# Shaping a Minibinder Against an ImmA/IrrE Family Metallo-endopeptidase

A tryptophan on a helix, flanked by other nonpolar side chains, marked the binding site on the target, an ImmA/IrrE family metallo-endopeptidase from Microbacterium resistens.

Target sequence: MLTHLISVAEDLGLSVVWRKRAKRGGFHEGSRTIRLNPDQSDRVTISVLTHEIAHAVFGDTYTPYGPARAKQERRADEWAALYLITPERYAAAEERRGVHAAALAFELGVTIELVEGFQRLLQRHGDVTYVSARMGAGQWRHRSGVA

Starting minibinder, 94 residues: DEDEEDELEELIEELIRLFKKFVKEEEEDDDDSIDLIDFLLNFLDFMFFLFRKASKNGSRREFYEFMEERAKFIEKLLRRVGKKFEKKKEKRRR

Here is the predicted structure of the unmutated complex.
């Protein structure tokens, strides 16, 4: 999976580099470079790499304007979620684990952010409103502010 | 199988054509609809890229499986865009 995603990135004209002690990852539009932290699990690495590819696909550029930056991040998570999570696997995982993103993330083999992104796509789908009601992300960001 | 790959290619082309029809006929002024259109455009462009890569590298089976697993979900998102568009057209004609 990881080798395949690196190949996809390279075919898009992106460079993938590994930097110790960086954040989980990053995308720099000007140099067309994705940075990945080598000291993370395959689950996190695959999720982050796909998220950074999404920034390249959308043509996202850095913005200090908070609402626009938040939209870019949500959109990248939603895109990566649709790439990595099948609707069938998600439905089975939700049936086994309920709707809590942390439990679903371990079951689906992705990060919490991608689960939340998939749940936002389900909300747009119009079929599952209780999922959207359980996505109170603001409080979770406050409690997880140091990583 | 070539028949399954041809059907998948036709599905992708039909999805792209349907999307272009809705975007070309009228620009949406609803923020949620614009965001969904933009999301689907970027995902469909990426699907086309994956199709070309799969054809070039001989990995069409992996692309077929990827698409089959998501086809109904993507189609339903596209139909949601179409429903919003048709409702606005009906309101304007009245």
């Amino acid at each position: 999976m990881l080798t395949h995603l690196i190949s996809v990135a390279e075919d898009l004209g992106l460079s993938v580099v590994w930097r110790k002690r960086a954040k989980r990852g990053g995308f720099h539009e000007g140099s067309r470079t994705i940075r990945l932290n080598p000291d993370q699990s395959d689950r996190v690495t695959i999720s982050v790499l796909t998220h950074e590819i999404a920034h390249a696909v959308f043509g996202d550029t850095y913005t200090p304007y908070g609402p626009a930056r938040a939209k870019q991040e949500r959109r990248a998570d939603e895109w990566a979620a649709l790439y990595l999570i099948t609707p069938e696997r998600y439905a089975a995982a939700e049936e086994r684990r309920g709707v809590h993103a942390a439990a679903l993330a371990f079951e689906l083999g992705v990060t919490i952010e991608l689960v939340e992104g998939f749940q936002r796509l389900l909300q747009r789908h119009g079929d599952v409103t209780y999922v959207s009601a359980r996505m109170g992300a603001g409080q979770w960001r406050h409690r997880s502010g140091v990583a | 199988d070539e028949d399954e790959e041809d059907e998948l290619e036709e599905l992708i082309e039909e999805l792209i054509r349907l999307f272009k029809k809705f975007v070309k006929e009228e620009e949406e002024d609803d923020d949620d609809s614009i965001d969904l259109i933009d999301f689907l455009l970027n995902f469909l462009d990426f699907m086309f890229f994956l199709f070309r890569k799969a054809s070039k590298n001989g990995s069409r089976r992996e692309f077929y499986e990827f698409m089959e697993e998501r086809a109904k979900f993507i189609e339903k998102l596209l139909r949601r865009v179409g429903k919003k568009f048709e409702k606005k057209k009906e309101k304007r004609r009245r």

All structures and binding changes were computed, and none was confirmed by measurement. Each round edited the template, meaning the best design so far. Initially, binder helix 2 lay across that tryptophan, Trp79, while helix 3 ran past the target's Tyr83, Pro87 and His125.

## The nonpolar face of helix 2

In round 1, with F46Y/R70Q, predicted binding suffered. Binder Phe46 had rested against the target's Val8, Val57, Trp79 and Tyr83, while Arg70 on helix 3 had hydrogen-bonded to the target backbone at Leu82 and Tyr83. The variant could not be placed reliably, leaving its contacts unknown. Burying a hydroxyl or shortening the hydrogen-bond donor may have been costly.

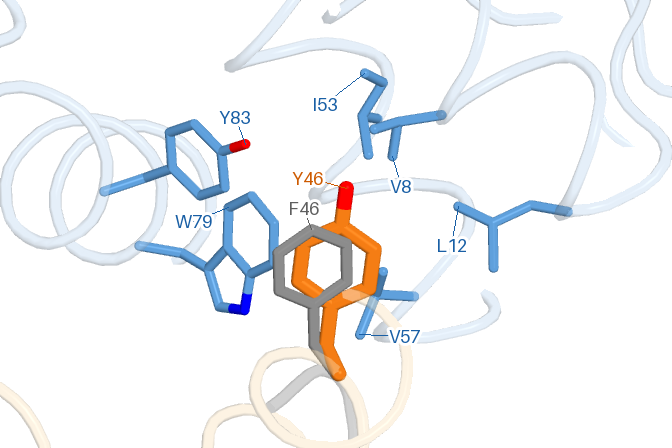
F46Y is overlaid on the template's pose near target Val8, Val57, Trp79 and Tyr83, with the old side chain gray, the new one orange and target residues blue. The close-ups each come from a single predicted structure, whose polar contacts are dashed; some don't hold up in repeat predictions, and the text doesn't count them.

When N42G/F43M was introduced in round 2, modelled binding weakened. Binder Asn42 had touched target Phe58, and binder Phe43 had covered target Trp79 and Leu82. No dependable arrangement emerged, but glycine could have loosened the helix, and methionine offered no ring to the tryptophan.

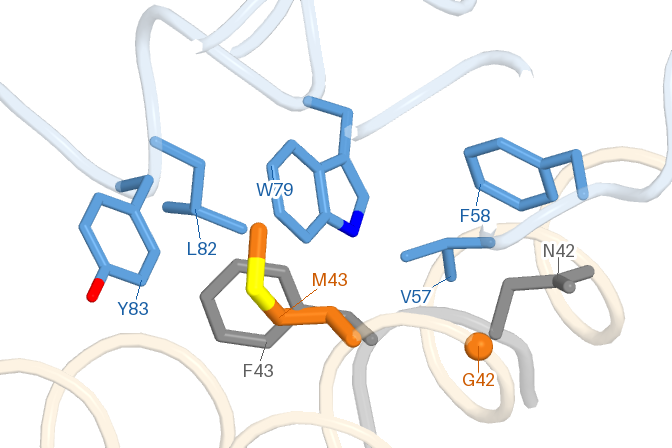
N42G/F43M is shown with target Phe58, Trp79 and Leu82.

The binder bearing D35Q/K53N/F66I, in round 3, was predicted to underperform the template. Binder Asp35 and Lys53 had formed salt bridges with target Lys71 and Asp11, respectively, and Phe66 on helix 3 had met target Tyr83. The new geometry was uncertain, though removing the charges or the ring plausibly hurt.

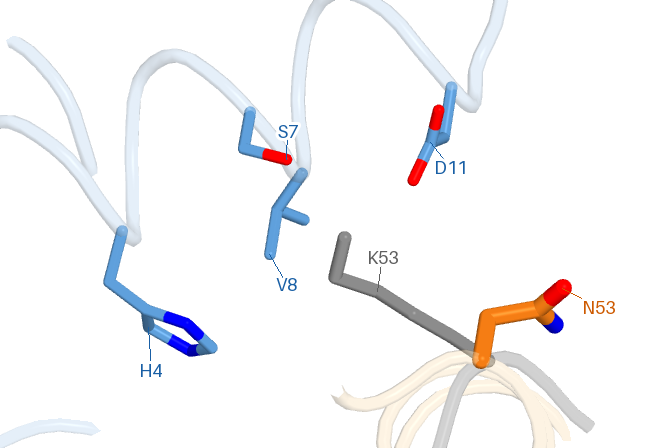
K53N is overlaid on the template's pose beside target Ser7 and Asp11.

Round 4 examined L36Y/F39H, and the prediction was reduced binding. Binder Leu36 had only grazed target Arg124, whereas Phe39 had nestled among the target's Phe58, Glu78, Trp79, Leu82 and Leu121. Polar histidine may have suited those largely oily surroundings poorly, although no trustworthy pose was available to check.

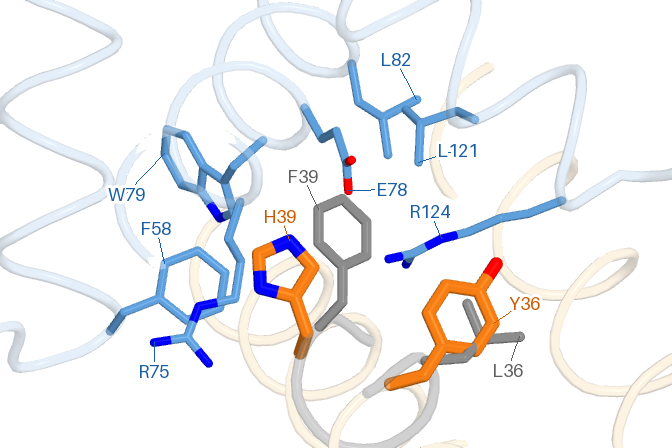
L36Y/F39H is overlaid on the template's pose near target Phe58, Trp79 and Arg124.

In predicted binding, the N42E/R70S variant of round 5 was severely impaired. Its placement was unresolved. Serine was probably too short to reach the target backbone as Arg70 had, and glutamate put a charge where the binder had met target Phe58.

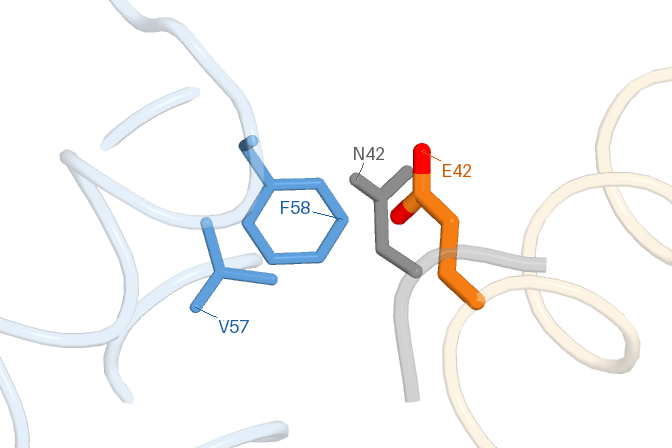
N42E is overlaid on the template's pose beside target Val57 and Phe58.

As for N42E/F46V in round 6, computed binding declined. The variant, which had no convincing pose, combined that same charge with a smaller side chain at the position facing target Val8 and Trp79. The two effects could not be separated.

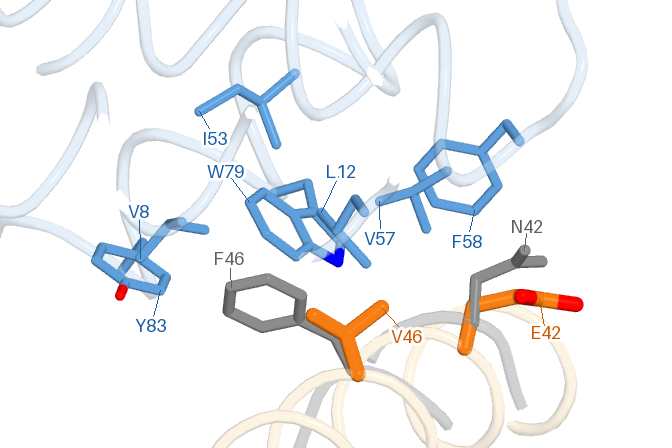
N42E/F46V is shown with target Val8, Val57, Phe58 and Trp79.

When F39M/F43Y/F46Y entered the template in round 7, binding was predicted to weaken. Each of these binder phenylalanines had contacted target Trp79. Where their replacements lay was unclear, but the added hydroxyls may have lacked partners on this nonpolar surface.

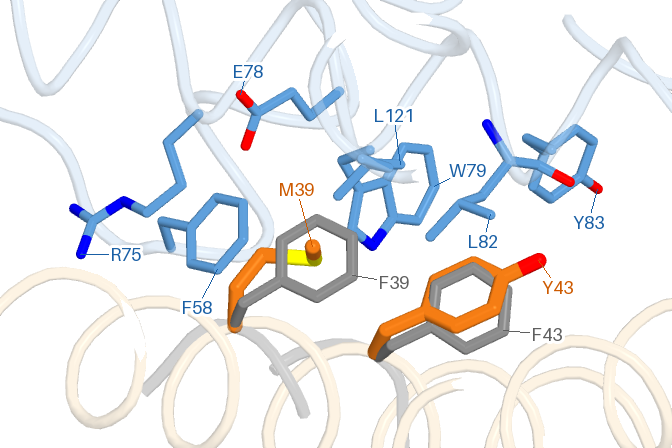
F39M/F43Y is shown with target Phe58, Trp79 and Leu82.

## Helix 3 and its neighbors around target Tyr83

The binder carrying F46L/E69V/R70Q, in round 8, fell far below the template in predicted binding. The edits altered Phe46 on helix 2, Glu69, which had leaned on target Thr86, and the backbone-binding Arg70. No reliable complex resulted. Another loss involving Arg70 suggested that its hydrogen bonds mattered, although it had never been edited alone.

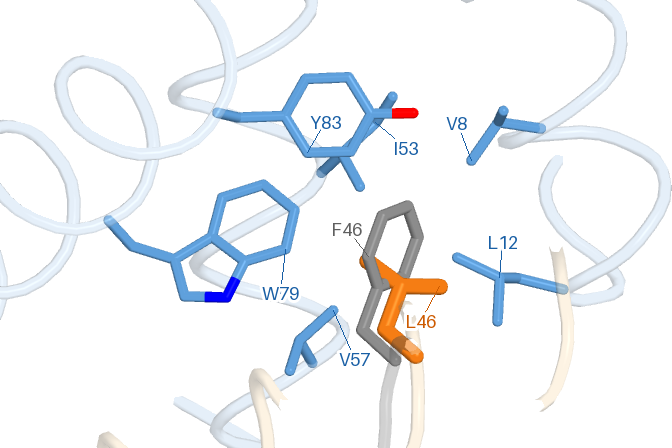
F46L is shown with target Val8, Val57, Trp79 and Tyr83.

Round 9 tested F66L/E69F, and the calculation indicated weaker binding. Leucine may have covered target Tyr83 less well than binder Phe66 had, or the new ring may have fitted poorly beside target Thr86. The pose was too uncertain to decide.

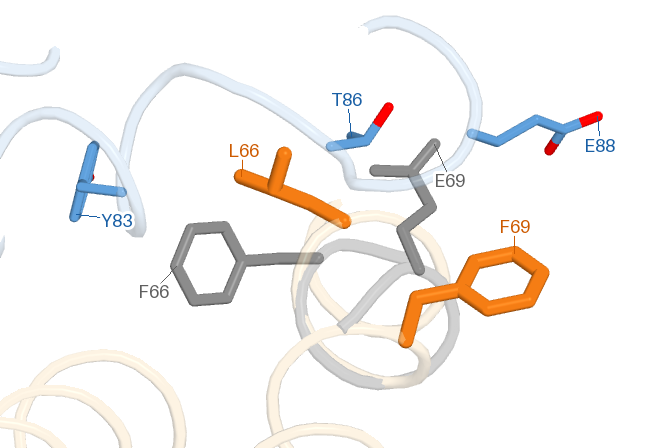
F66L/E69F is overlaid on the template's pose near target Tyr83, Thr86 and Glu88.

In terms of modelled binding, round 10's F43L/L77S variant was impaired. Binder Phe43 had lain against target Trp79 and Leu82, and binder Leu77 against target His125. Shrinking both probably sacrificed nonpolar contact, though the variant could not be positioned with confidence.

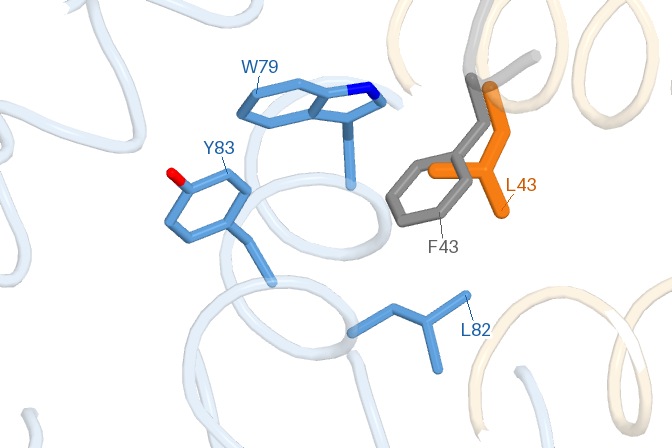
F43L is shown with target Trp79, Leu82 and Tyr83.

## The flanks at target Phe58 and Pro87

With D38E/N42Y in round 11, predicted binding improved greatly. On helix 2, Glu38 kept the salt bridge to target Arg75, while Tyr42 reached target Val57 as well as Phe58. Binder Asp32 also gained a salt bridge to target Arg124. The broad aromatic ring plausibly covered a patch that glycine and glutamate could not, although neither edit was tested alone. This variant became the template.

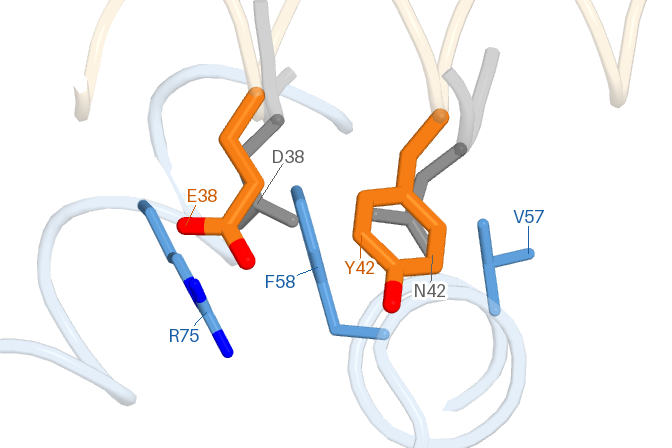
D38E/N42Y is shown with target Val57, Phe58 and Arg75.

When F66R/F73N was introduced in round 12, expected binding weakened sharply. On helix 3, Phe66 had contacted target Tyr83, and Phe73 had sat among the target's Leu82, Pro87, Leu121 and Leu122. No credible pose remained, and the polar replacements probably stripped this helix of much of its hydrophobic contact.

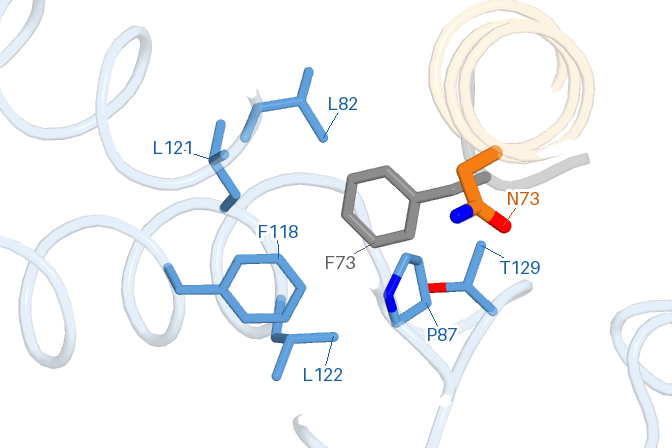
F73N is overlaid on the template's pose among target Leu82, Pro87, Leu121 and Leu122.

## The center around target Trp79

The binder bearing F19A/F39V, in round 13, was predicted to outperform the template by a wide margin. Binder Val39 retained target Glu78 and Trp79, gained Arg75, and gave up Phe58, Leu82 and Leu121. Position 19, on helix 1, had no steady target contact before or after.

The binder shifted, losing its Asp32 salt bridge and the contacts of Phe46 with target Val57 and Leu50 with target Tyr83. Contacts alone did not explain the gain; either smaller side chain may have let the helices settle better. Both edits were carried forward.

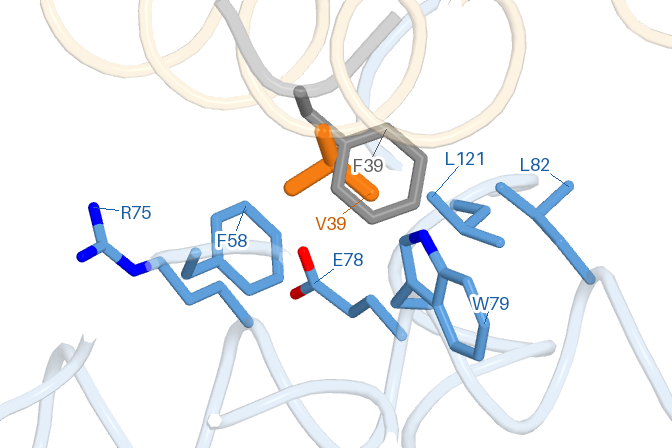
F39V is shown with target Arg75, Glu78 and Trp79.

Round 14 examined D35E/F46V/I74V, and the prediction was enhanced binding. Binder Glu35 still touched target Lys71 but formed its salt bridges with Arg74 and Arg124 instead. Binder Val46 kept target Trp79 and exchanged Val8 and Tyr83 for Val57, while Val74 on helix 3 newly brushed target Leu82.

Elsewhere, binder Val39 reached target Phe58, binder Glu69 gained a hydrogen bond to target Thr86 and contact with Pro87, and binder Arg70 lost its bond to the target's Leu82 backbone. Since F46V had accompanied a loss in round 6, its effect either depended on context or was outweighed by its companions. All three edits joined the template.

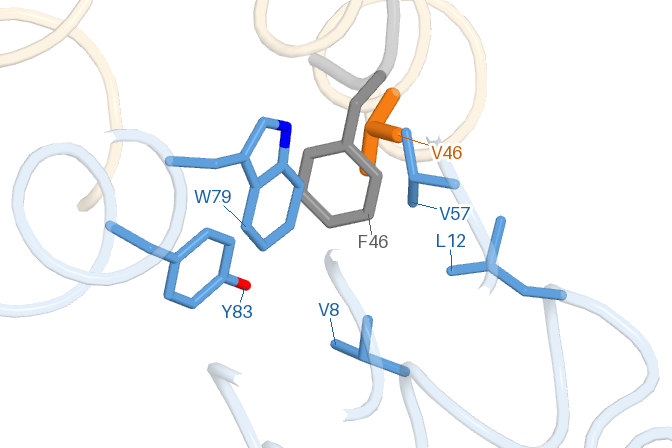
F46V is shown with target Val8, Val57, Trp79 and Tyr83.

## The rim and the exposed target backbone

In round 15, the F22L/K76Q variant was essentially unchanged in predicted binding. Position 22 on helix 1 made no lasting target contact in either form, and replacing Lys76 on helix 3 removed only a glancing touch with target His125. Both positions appeared peripheral, and the template was retained.

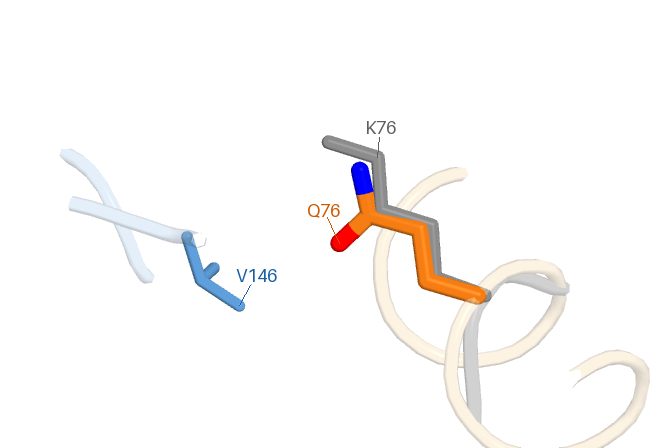
K76Q is shown with target Val146.

As for F49L/R70K in round 16, computed binding suffered. Binder Leu49 only skimmed target Asp11 and Leu12, where phenylalanine had packed. Binder Lys70 hydrogen-bonded to the target backbone at Leu82, Tyr83 and Ile85 but lacked arginine's contact with Thr86. The binder shifted, bringing its Phe63 onto target His4 while its Glu69 lost hydrogen bonds to target Thr86 and Glu88 and contact with Pro87. These losses apparently outweighed the gains, and the edits were dropped.

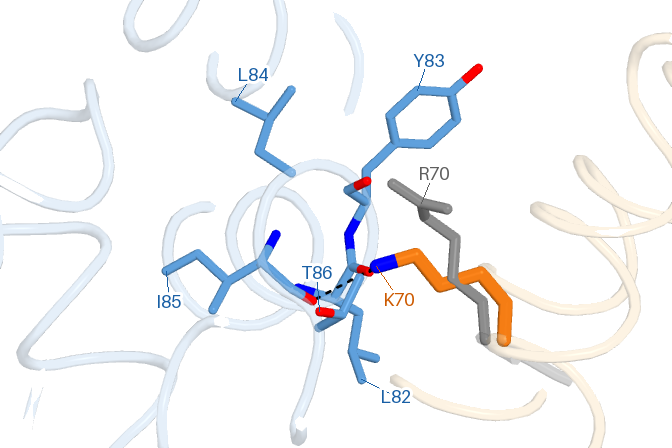
R70K is shown with target Leu82, Tyr83, Ile85 and Thr86.

## The whole interface

The best design came from round 14. It carried F19A/D35E/D38E/F39V/N42Y/F46V/I74V and was predicted to bind far better than the start.

Final sequence: DEDEEDELEELIEELIRLAKKFVKEEEEDDDDSIELIEVLLYFLDVMFFLFRKASKNGSRREFYEFMEERAKFVEKLLRRVGKKFEKKKEKRRR

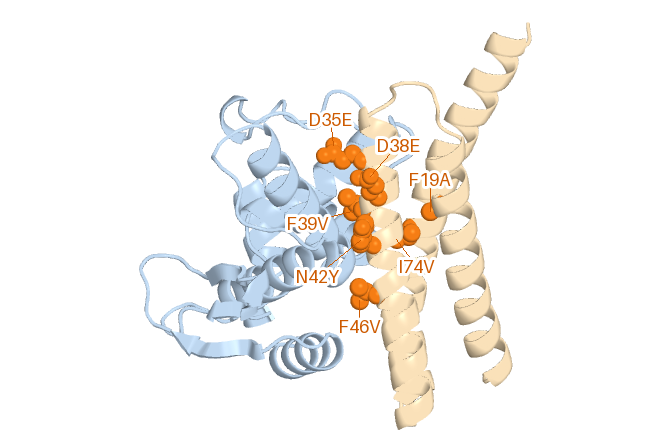
The final complex is shown with the target pale blue, the binder pale orange and side chains that differ from the start as orange spheres.

The predictions favored a nonpolar binder face that mixed small and large side chains. Valines at 39 and 46 joined Phe43 against target Trp79, and Tyr42 covered target Val57 and Phe58. Binder phenylalanines at 49, 66 and 73 met the target around Leu12, Tyr83 and Pro87, respectively. Polar contacts bordered this face: binder Glu35 paired with target Arg74 and Arg124, binder Lys53 with target Asp11, and binder Glu69 and Arg70 hydrogen-bonded to target Thr86 and the Tyr83 backbone.

Because edits always came in groups, preferences at single positions remained inferences. Within that limit, the predictions favored keeping arginine at binder position 70 and phenylalanine at 43, 49, 66 and 73, while avoiding glycine or glutamate at 42, histidine or methionine at 39, and tyrosine or leucine at 46.